# Fitting a minibinder to the yeast protein Aim29

Our target is Altered inheritance rate of mitochondria protein 29, from Saccharomycetales: MSNQTAFDFNQEEPLTSSSTPLTSCTITVRVIKSFPYRNVKNIIFHDYDLMTKSPQDLFEDSMKYININGSFRPFRNVKYDTLKVYTHAHGSKTVNLVINFEHDDDPKWLLDINESDKKLSDYFIENETEISLYKLDDYITYKANPEEKW

Our starting design is a helical minibinder of 78 residues: SMLEALQAYLPDYLEAVRNIAKNNASEKDAEKVFRDYAREAFKFAEKNKDKKFTDAEIDKMFMQVMEQTLAKFKAEKQ

Folding the sequences together gives this model.
Amino acid sequence: MSNQTAFDFNQEEPLTSSSTPLTSCTITVRVIKSFPYRNVKNIIFHDYDLMTKSPQDLFEDSMKYININGSFRPFRNVKYDTLKVYTHAHGSKTVNLVINFEHDDDPKWLLDINESDKKLSDYFIENETEISLYKLDDYITYKANPEEKW
Amino acid sequence: SMLEALQAYLPDYLEAVRNIAKNNASEKDAEKVFRDYAREAFKFAEKNKDKKFTDAEIDKMFMQVMEQTLAKFKAEKQ
Repeated sequence: MSNQTAFDFNQEEPLTSSSTPLTSCTITVRVIKSFPYRNVKNIIFHDYDLMTKSPQDLFEDSMKYININGSFRPFRNVKYDTLKVYTHAHGSKTVNLVINFEHDDDPKWLLDINESDKKLSDYFIENETEISLYKLDDYITYKANPEEKW
Repeated sequence: SMLEALQAYLPDYLEAVRNIAKNNASEKDAEKVFRDYAREAFKFAEKNKDKKFTDAEIDKMFMQVMEQTLAKFKAEKQ
């Protein structure tokens, strides 16, 4: 049987030259106050340990940030209850895409904000992942009739 | 105060206006229209200094300003 090591001509370096450790990721939480008006504001967590943080931890950290950071005052009058992966990289370029309508029933994309035993690394989450935080009832309403306000 | 609350809300609503406008209208023109309509809300707030508005009421005022802004640009596109 021939040795195939001589044919390992993967001369491309990976597009990302290093794997950022899962213990020190940058992740973005997209706080969605309003789907039709696109009132969206980002929280960026640096040095986030995906191996120790759970969905419950992420929800609590996000709510703490919203309640403490003065610039988030306009975002405090929504009962956020849902975390869902938006994209690993920059998402779709559509004018209306404020959230990913797919994967609502995929347990790797939809996080349970009460889950404290599973870790974020158990989900479809890695460095530079964007995750949407929203009120489920508002999402259901918008998905059923995604109005363009322009 | 009501004025403080309006000032806290204005930057985020301006960002929303810019995001909506970038593919349909000039961002500059949409911001100008929104600021003009929001100025009337500030005048109303000064007239009612003794009335305390909740954050939900302030949000509703700005959503109405958004609707006015959108309606103006829909009319201009026709």

The target's strands contribute K33, R38, N39 and K41 to the site. Its loops add Y37, a stretch from G70 to N77, and K149 and W150 near the end of the chain. Every structure and binding change I describe is computed, and none has been checked by measurement.

Each variant is built on the current lead and compared with it. Swaps are always in the binder, and the residues they touch are the target's.

## Around Y37, K33 and W150

We begin with M66W, in the binder's third helix, where the methionine rests against Y37. This swap is predicted to weaken binding sharply. The model finds no reliable placement for the binder, and my inference is that the rigid double ring fits poorly where a flexible chain lay.

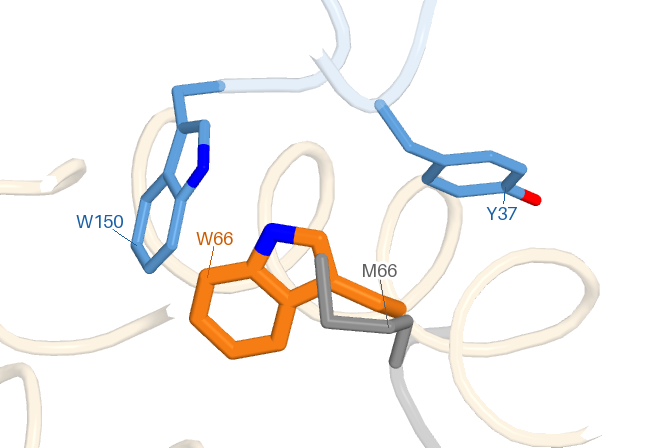
M66W near target Y37 and W150, overlaid on the earlier pose, with the old side chain gray, the new one orange and target residues blue. Here and below, any dashes link polar atoms that lie close in one sampled model; the text counts only contacts that most of the models share.

Next, M66W comes paired with D59E, which lengthens an aspartate that forms a salt bridge with K33. In this variant, the binder's predicted hold is much weaker. The pose is again uncertain, and since M66W does that alone, we learn little about glutamate.

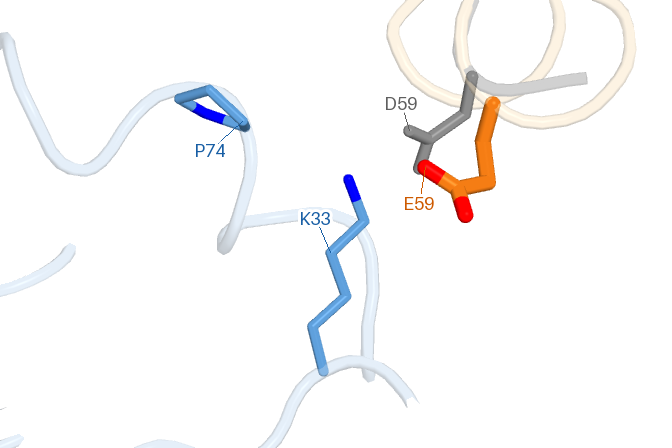
D59E near target K33 and P74, overlaid on the earlier pose.

Now take I20D and N24L in the first helix. I20 nestles against Y37, R38 and W150, while N24 touches W150. The way I see it, the pair is a large predicted loss for binding. No dependable pose emerges. Burying a charge among aromatic rings is probably costly, though either swap could be responsible.

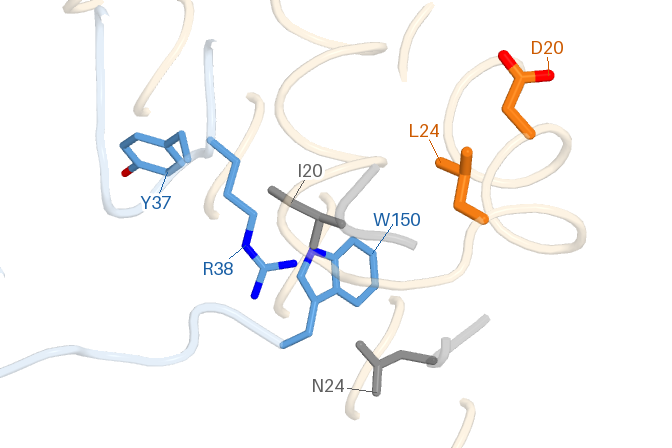
I20D and N24L near target Y37, R38 and W150, overlaid on the earlier pose.

A25G trims a loop residue that grazes W150, and D59F replaces the acid paired with K33. Together they are expected to weaken binding severely, with no clear docking position. Phenylalanine cannot form the salt bridge, and glycine may loosen the loop.

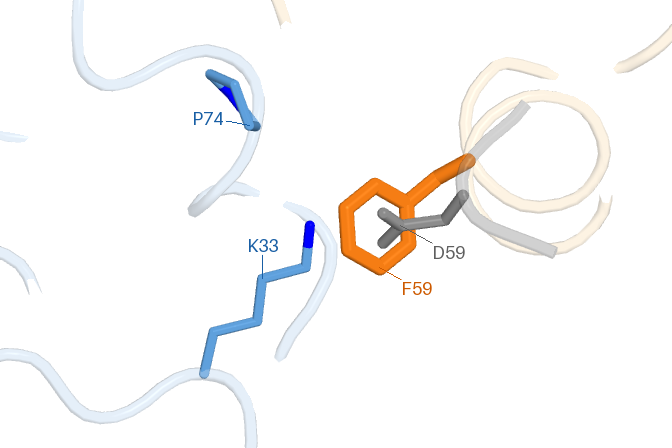
D59F near target K33 and P74, overlaid on the earlier pose.

Consider A16N with L70K. The alanine, in the first helix, touches N39; the leucine, in the third, lies against K149 and W150. Here the binder's modelled hold is weaker, and its placement doubtful. I suspect a lysine is unwelcome beside K149, but the two swaps cannot be separated.

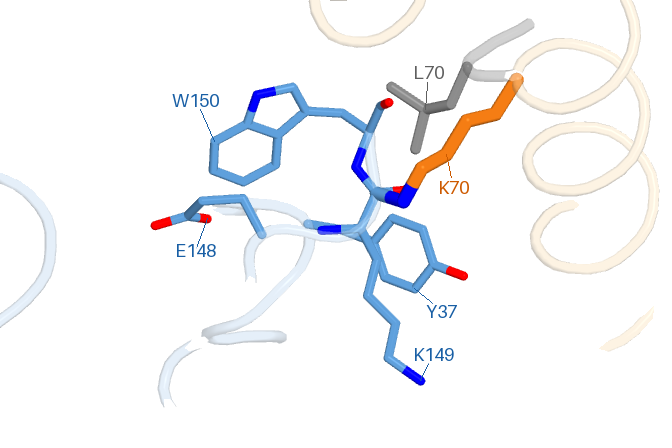
L70K near target Y37, E148, K149 and W150.

N23M changes a first-helix residue with no lasting target contact, while L70W enlarges that same leucine beside K149 and W150. I read this as a heavy loss for predicted binding. The complex does not settle, possibly because tryptophan crowds the space leucine filled.

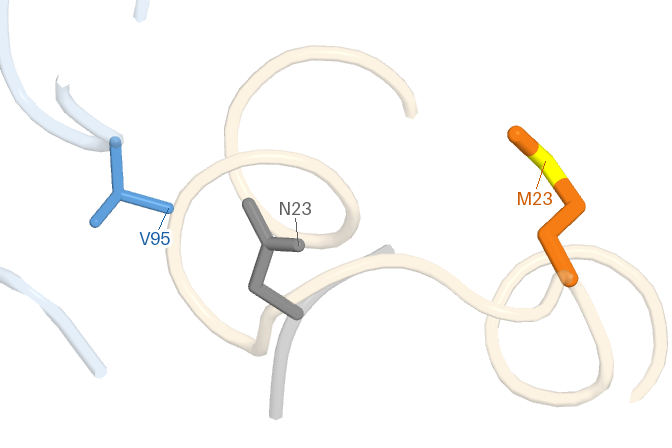
N23M near target V95, overlaid on the earlier pose.

Staying in the third helix, we have E67K and K74L. E67 leans on Y37 and hydrogen-bonds to it, and the binder's K74 just brushes K149 and W150. These swaps are predicted to weaken binding. Without a trustworthy pose, I can only suggest that reversing the charge at 67 suits this lysine-bearing patch poorly.

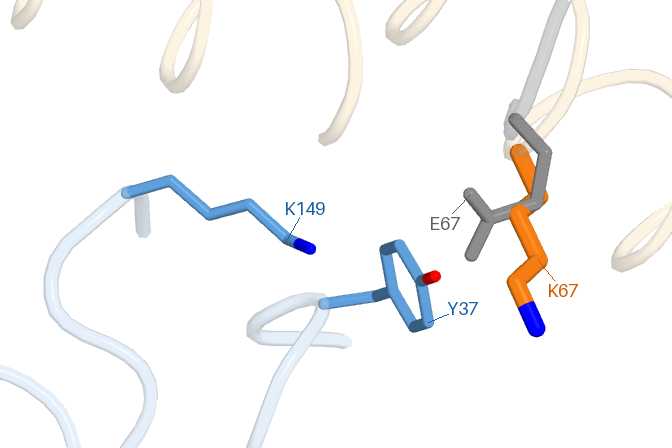
E67K near target Y37 and K149.

## From P74 and its arginines across to Y37

Y9I replaces a first-helix tyrosine that sits against P74. In the Y9I variant, the computed hold is far weaker, and the binder has no well-defined position. Aromatic rings pack well on proline, and a shorter, branched chain probably cannot supply that surface.

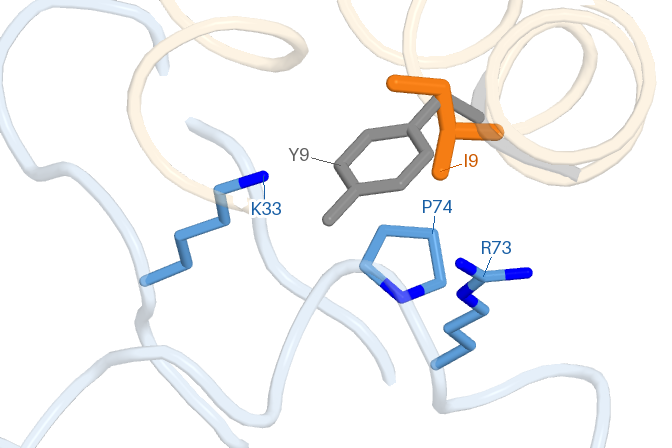
Y9I near target K33, R73 and P74, overlaid on the earlier pose.

M66V returns us to the methionine resting on Y37. To my eye, this is a predicted loss for binding, though milder than with tryptophan. The pose is unreliable here too. With both a larger and a smaller residue faring worse, methionine's reach and flexibility seem to matter.

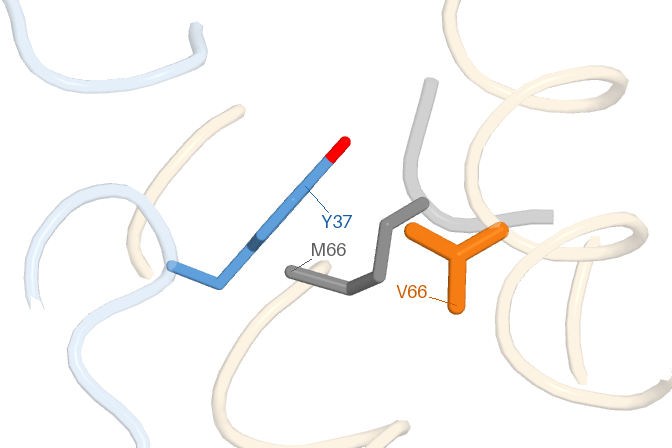
M66V near target Y37.

Now A25L enlarges the loop alanine at the edge of W150, and D55E lengthens a third-helix aspartate salt-bridged to R73. The pair is predicted to strengthen binding greatly, and it becomes the current lead.

L25 now packs against W150, while E55 leaves R73 and only skims R76 and N77. The whole binder shifts. Its D12 gives up K41 and F75 for a salt bridge with R73, and its Y13 takes over from Y9 on P74. Better cover for W150 is a plausible cause, but neither swap is tested alone.

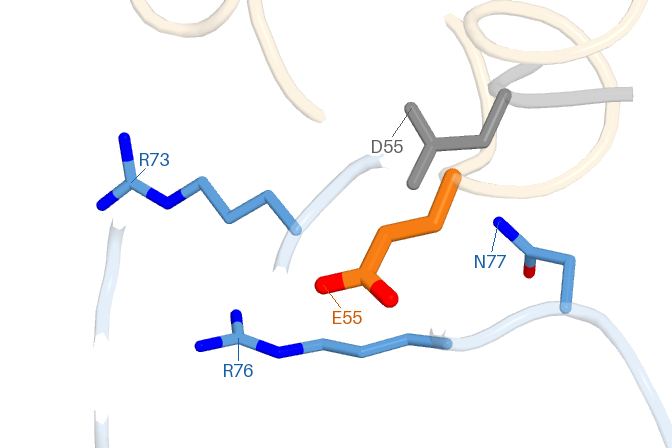
D55E near target R73, R76 and N77.

D12Y changes that first-helix aspartate, which now touches P74 as well as pairing with R73. In this variant, the predicted hold is much weaker. No convincing pose appears, so in this setting the ring apparently does not make up for the lost salt bridge.

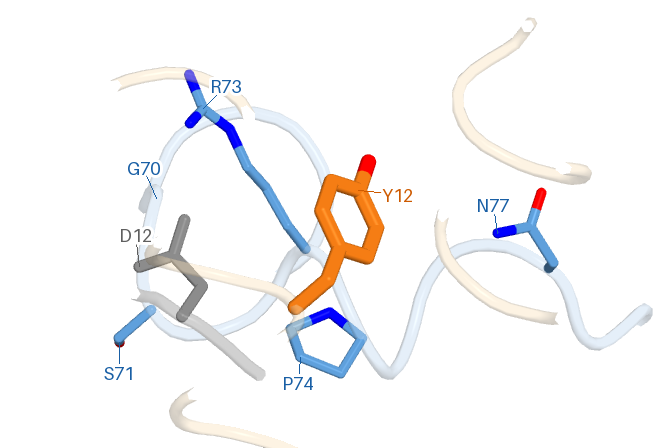
D12Y near target G70, S71, R73 and P74, overlaid on the earlier pose.

E55N removes the charge from the glutamate skimming R76 and N77. As I see it, this is a large loss for modelled binding. The asparagine keeps only a faint touch on N77. Such light contacts do not explain the drop, although longer-range attraction to the nearby arginines might.

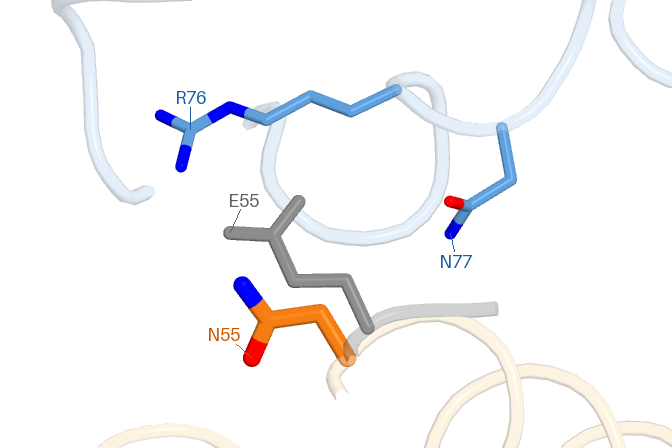
E55N near target R76 and N77.

Next come Y9W and E67W. In the current lead, Y9 lies against R73 and E67 against Y37. The two tryptophans are expected to weaken binding drastically. The model cannot place the binder with any certainty, and either ring may be too bulky.

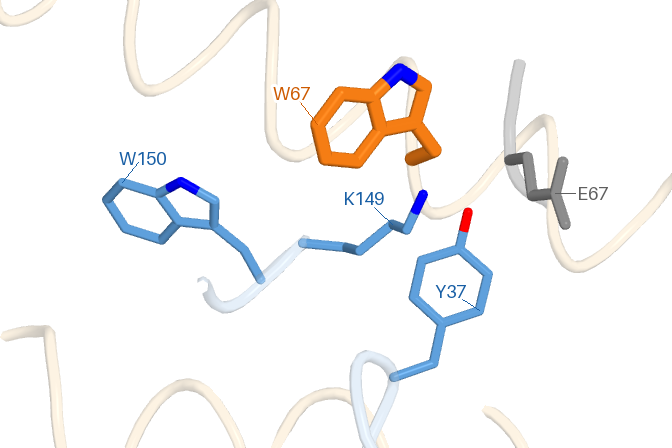
E67W near target Y37, K149 and W150.

D12I again replaces the acid beside R73 and P74, this time with A21K, at a first-helix alanine touching W150. The binder's computed hold is far weaker, and its pose unresolved. Isoleucine offers R73 no polar partner, and lysine may intrude on the packing around W150.

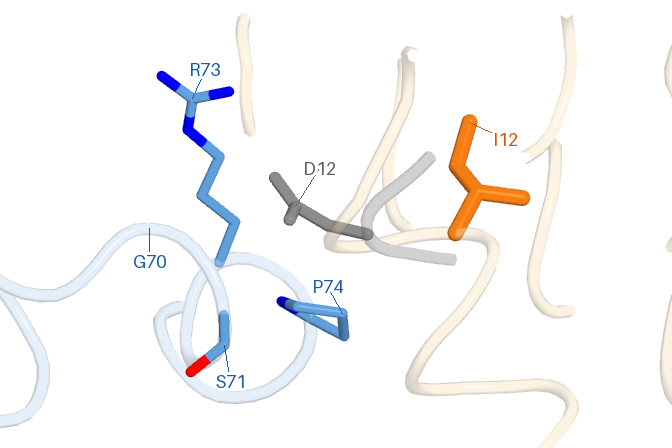
D12I near target G70, S71, R73 and P74, overlaid on the earlier pose.

## Across W150, N39 and R38

V33F takes us to the binder's second helix, where the valine touches W150. I count this as a predicted gain for binding, and it joins A25L and D55E in the current lead. F33 keeps the contact with W150, while the binder's A21 loses its own. Because this swap comes alone, it earns the credit, probably by giving the tryptophan a broader, aromatic surface.

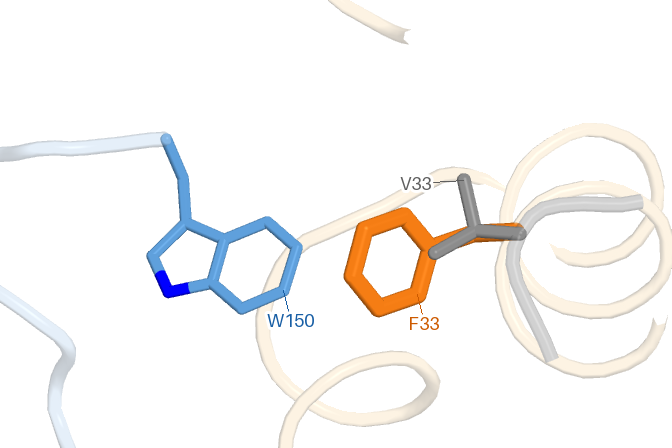
V33F near target W150.

M66E and E67R alter the neighbors that both rest on Y37. Together they are predicted to weaken binding. E66 leaves Y37 to hydrogen-bond with N39, while R67 stays on the ring. Elsewhere, the binder's M63 gains contact with K33, but backbone hydrogen bonds linking its A8 to R73 and its E55 to N77 disappear. The new polar contact may be a poor trade for methionine's packing, though R67 could share the blame.

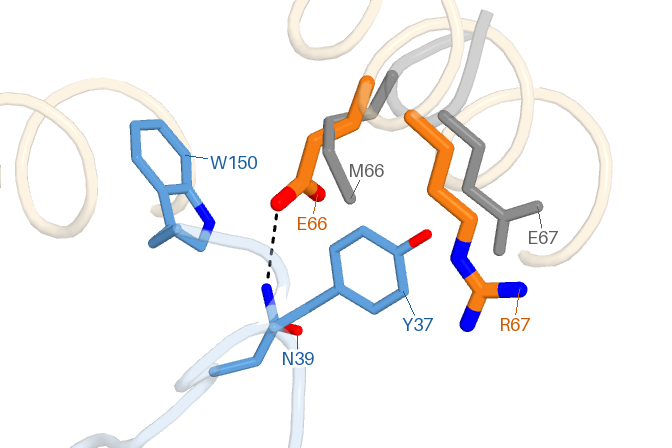
M66E and E67R near target Y37, N39 and W150.

Now we combine D12Y and A16N. D12 still pairs with R73, and both old residues touch P74. In this variant, the binder's predicted hold is stronger, and both swaps enter the current lead. Y12 spreads across G70, S71, R73 and P74 and hydrogen-bonds to R73. N16 keeps P74 and adds a hydrogen bond to N39, while the binder's A8 loses its backbone bond to R73.

Remember that D12Y lost on its own, and A16N lost alongside L70K. Perhaps N16 steadies the helix where the tyrosine can fit, but F33 has also arrived since then, so the context differs in more than one way.

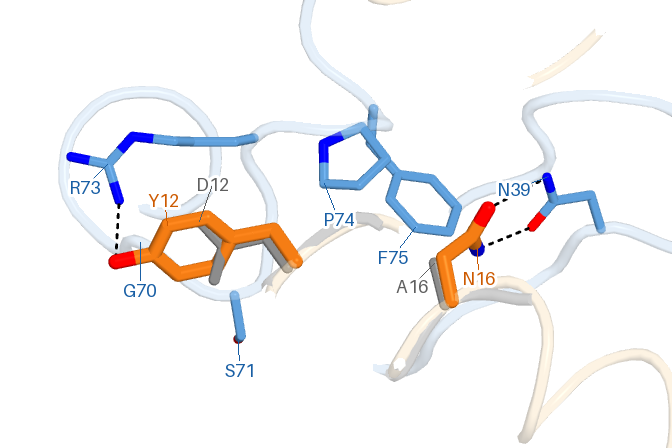
D12Y and A16N near target N39, G70, S71, R73, P74 and F75.

Y12W enlarges that tyrosine lying along G70, S71, R73 and P74. With it comes N24E, at an asparagine that hydrogen-bonds to R38 and touches both R38 and W150. The way I see it, this is a large predicted loss for binding. W12 retains only P74. E24 forms a salt bridge with R38 but leaves W150, and the binder's E55 picks up a salt bridge with R73. The new charge pairs apparently cannot repay the lost packing and hydrogen bonds.

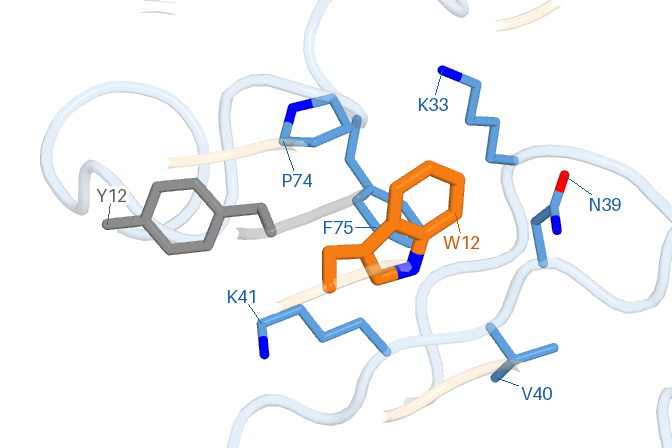
Y12W near target N39, K41, P74 and F75, with the old binder overlaid on the new pose.

## What this target wants

The best design carries D12Y, A16N, A25L, V33F and D55E: SMLEALQAYLPYYLENVRNIAKNNLSEKDAEKFFRDYAREAFKFAEKNKDKKFTEAEIDKMFMQVMEQTLAKFKAEKQ

Its predicted binding is far better than that of the starting design, and its interface is modelled with confidence.

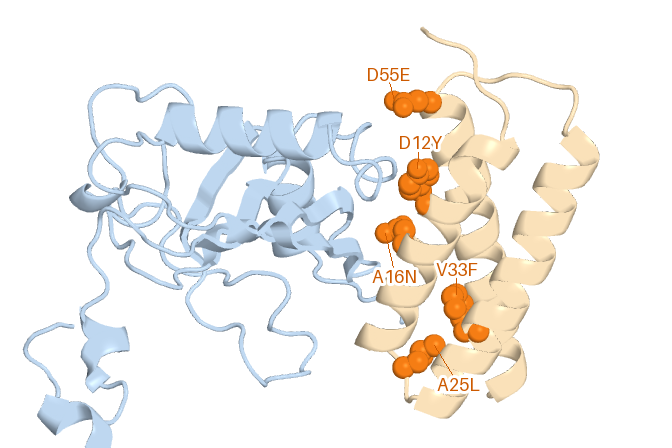
The whole final complex, with the target pale blue, the binder pale orange and side chains that differ from the start as orange spheres.

The predictions favor a hydrophobic pocket around the target's W150, built from the binder's I20, L25, F33 and L70, with an aromatic ring at 33. At the rim, the binder's N24 hydrogen-bonds to R38 and its K74 to the backbone of K149. The target's Y37 is covered by the binder's M66, E67 and L70, with flexible methionine preferred at 66.

Along the target's R73 and P74, the predictions favor tyrosines at binder positions 9, 12 and 13, although Y12 helps only in the company of N16 and F33. That asparagine also supplies a hydrogen bond to the target's N39. Acids meet the surrounding positive charges: the binder's E15 pairs with K41, its E55 with R76 and its D59 with K33.

The predictions argue against neutralizing position 55, shortening Y9 or replacing M66. Every variant that adds a tryptophan fares much worse, and those putting new charges against W150 or Y37 also lose, though most of these carry a second swap. What they favor is close packing on the target's exposed rings, with acids around the edge.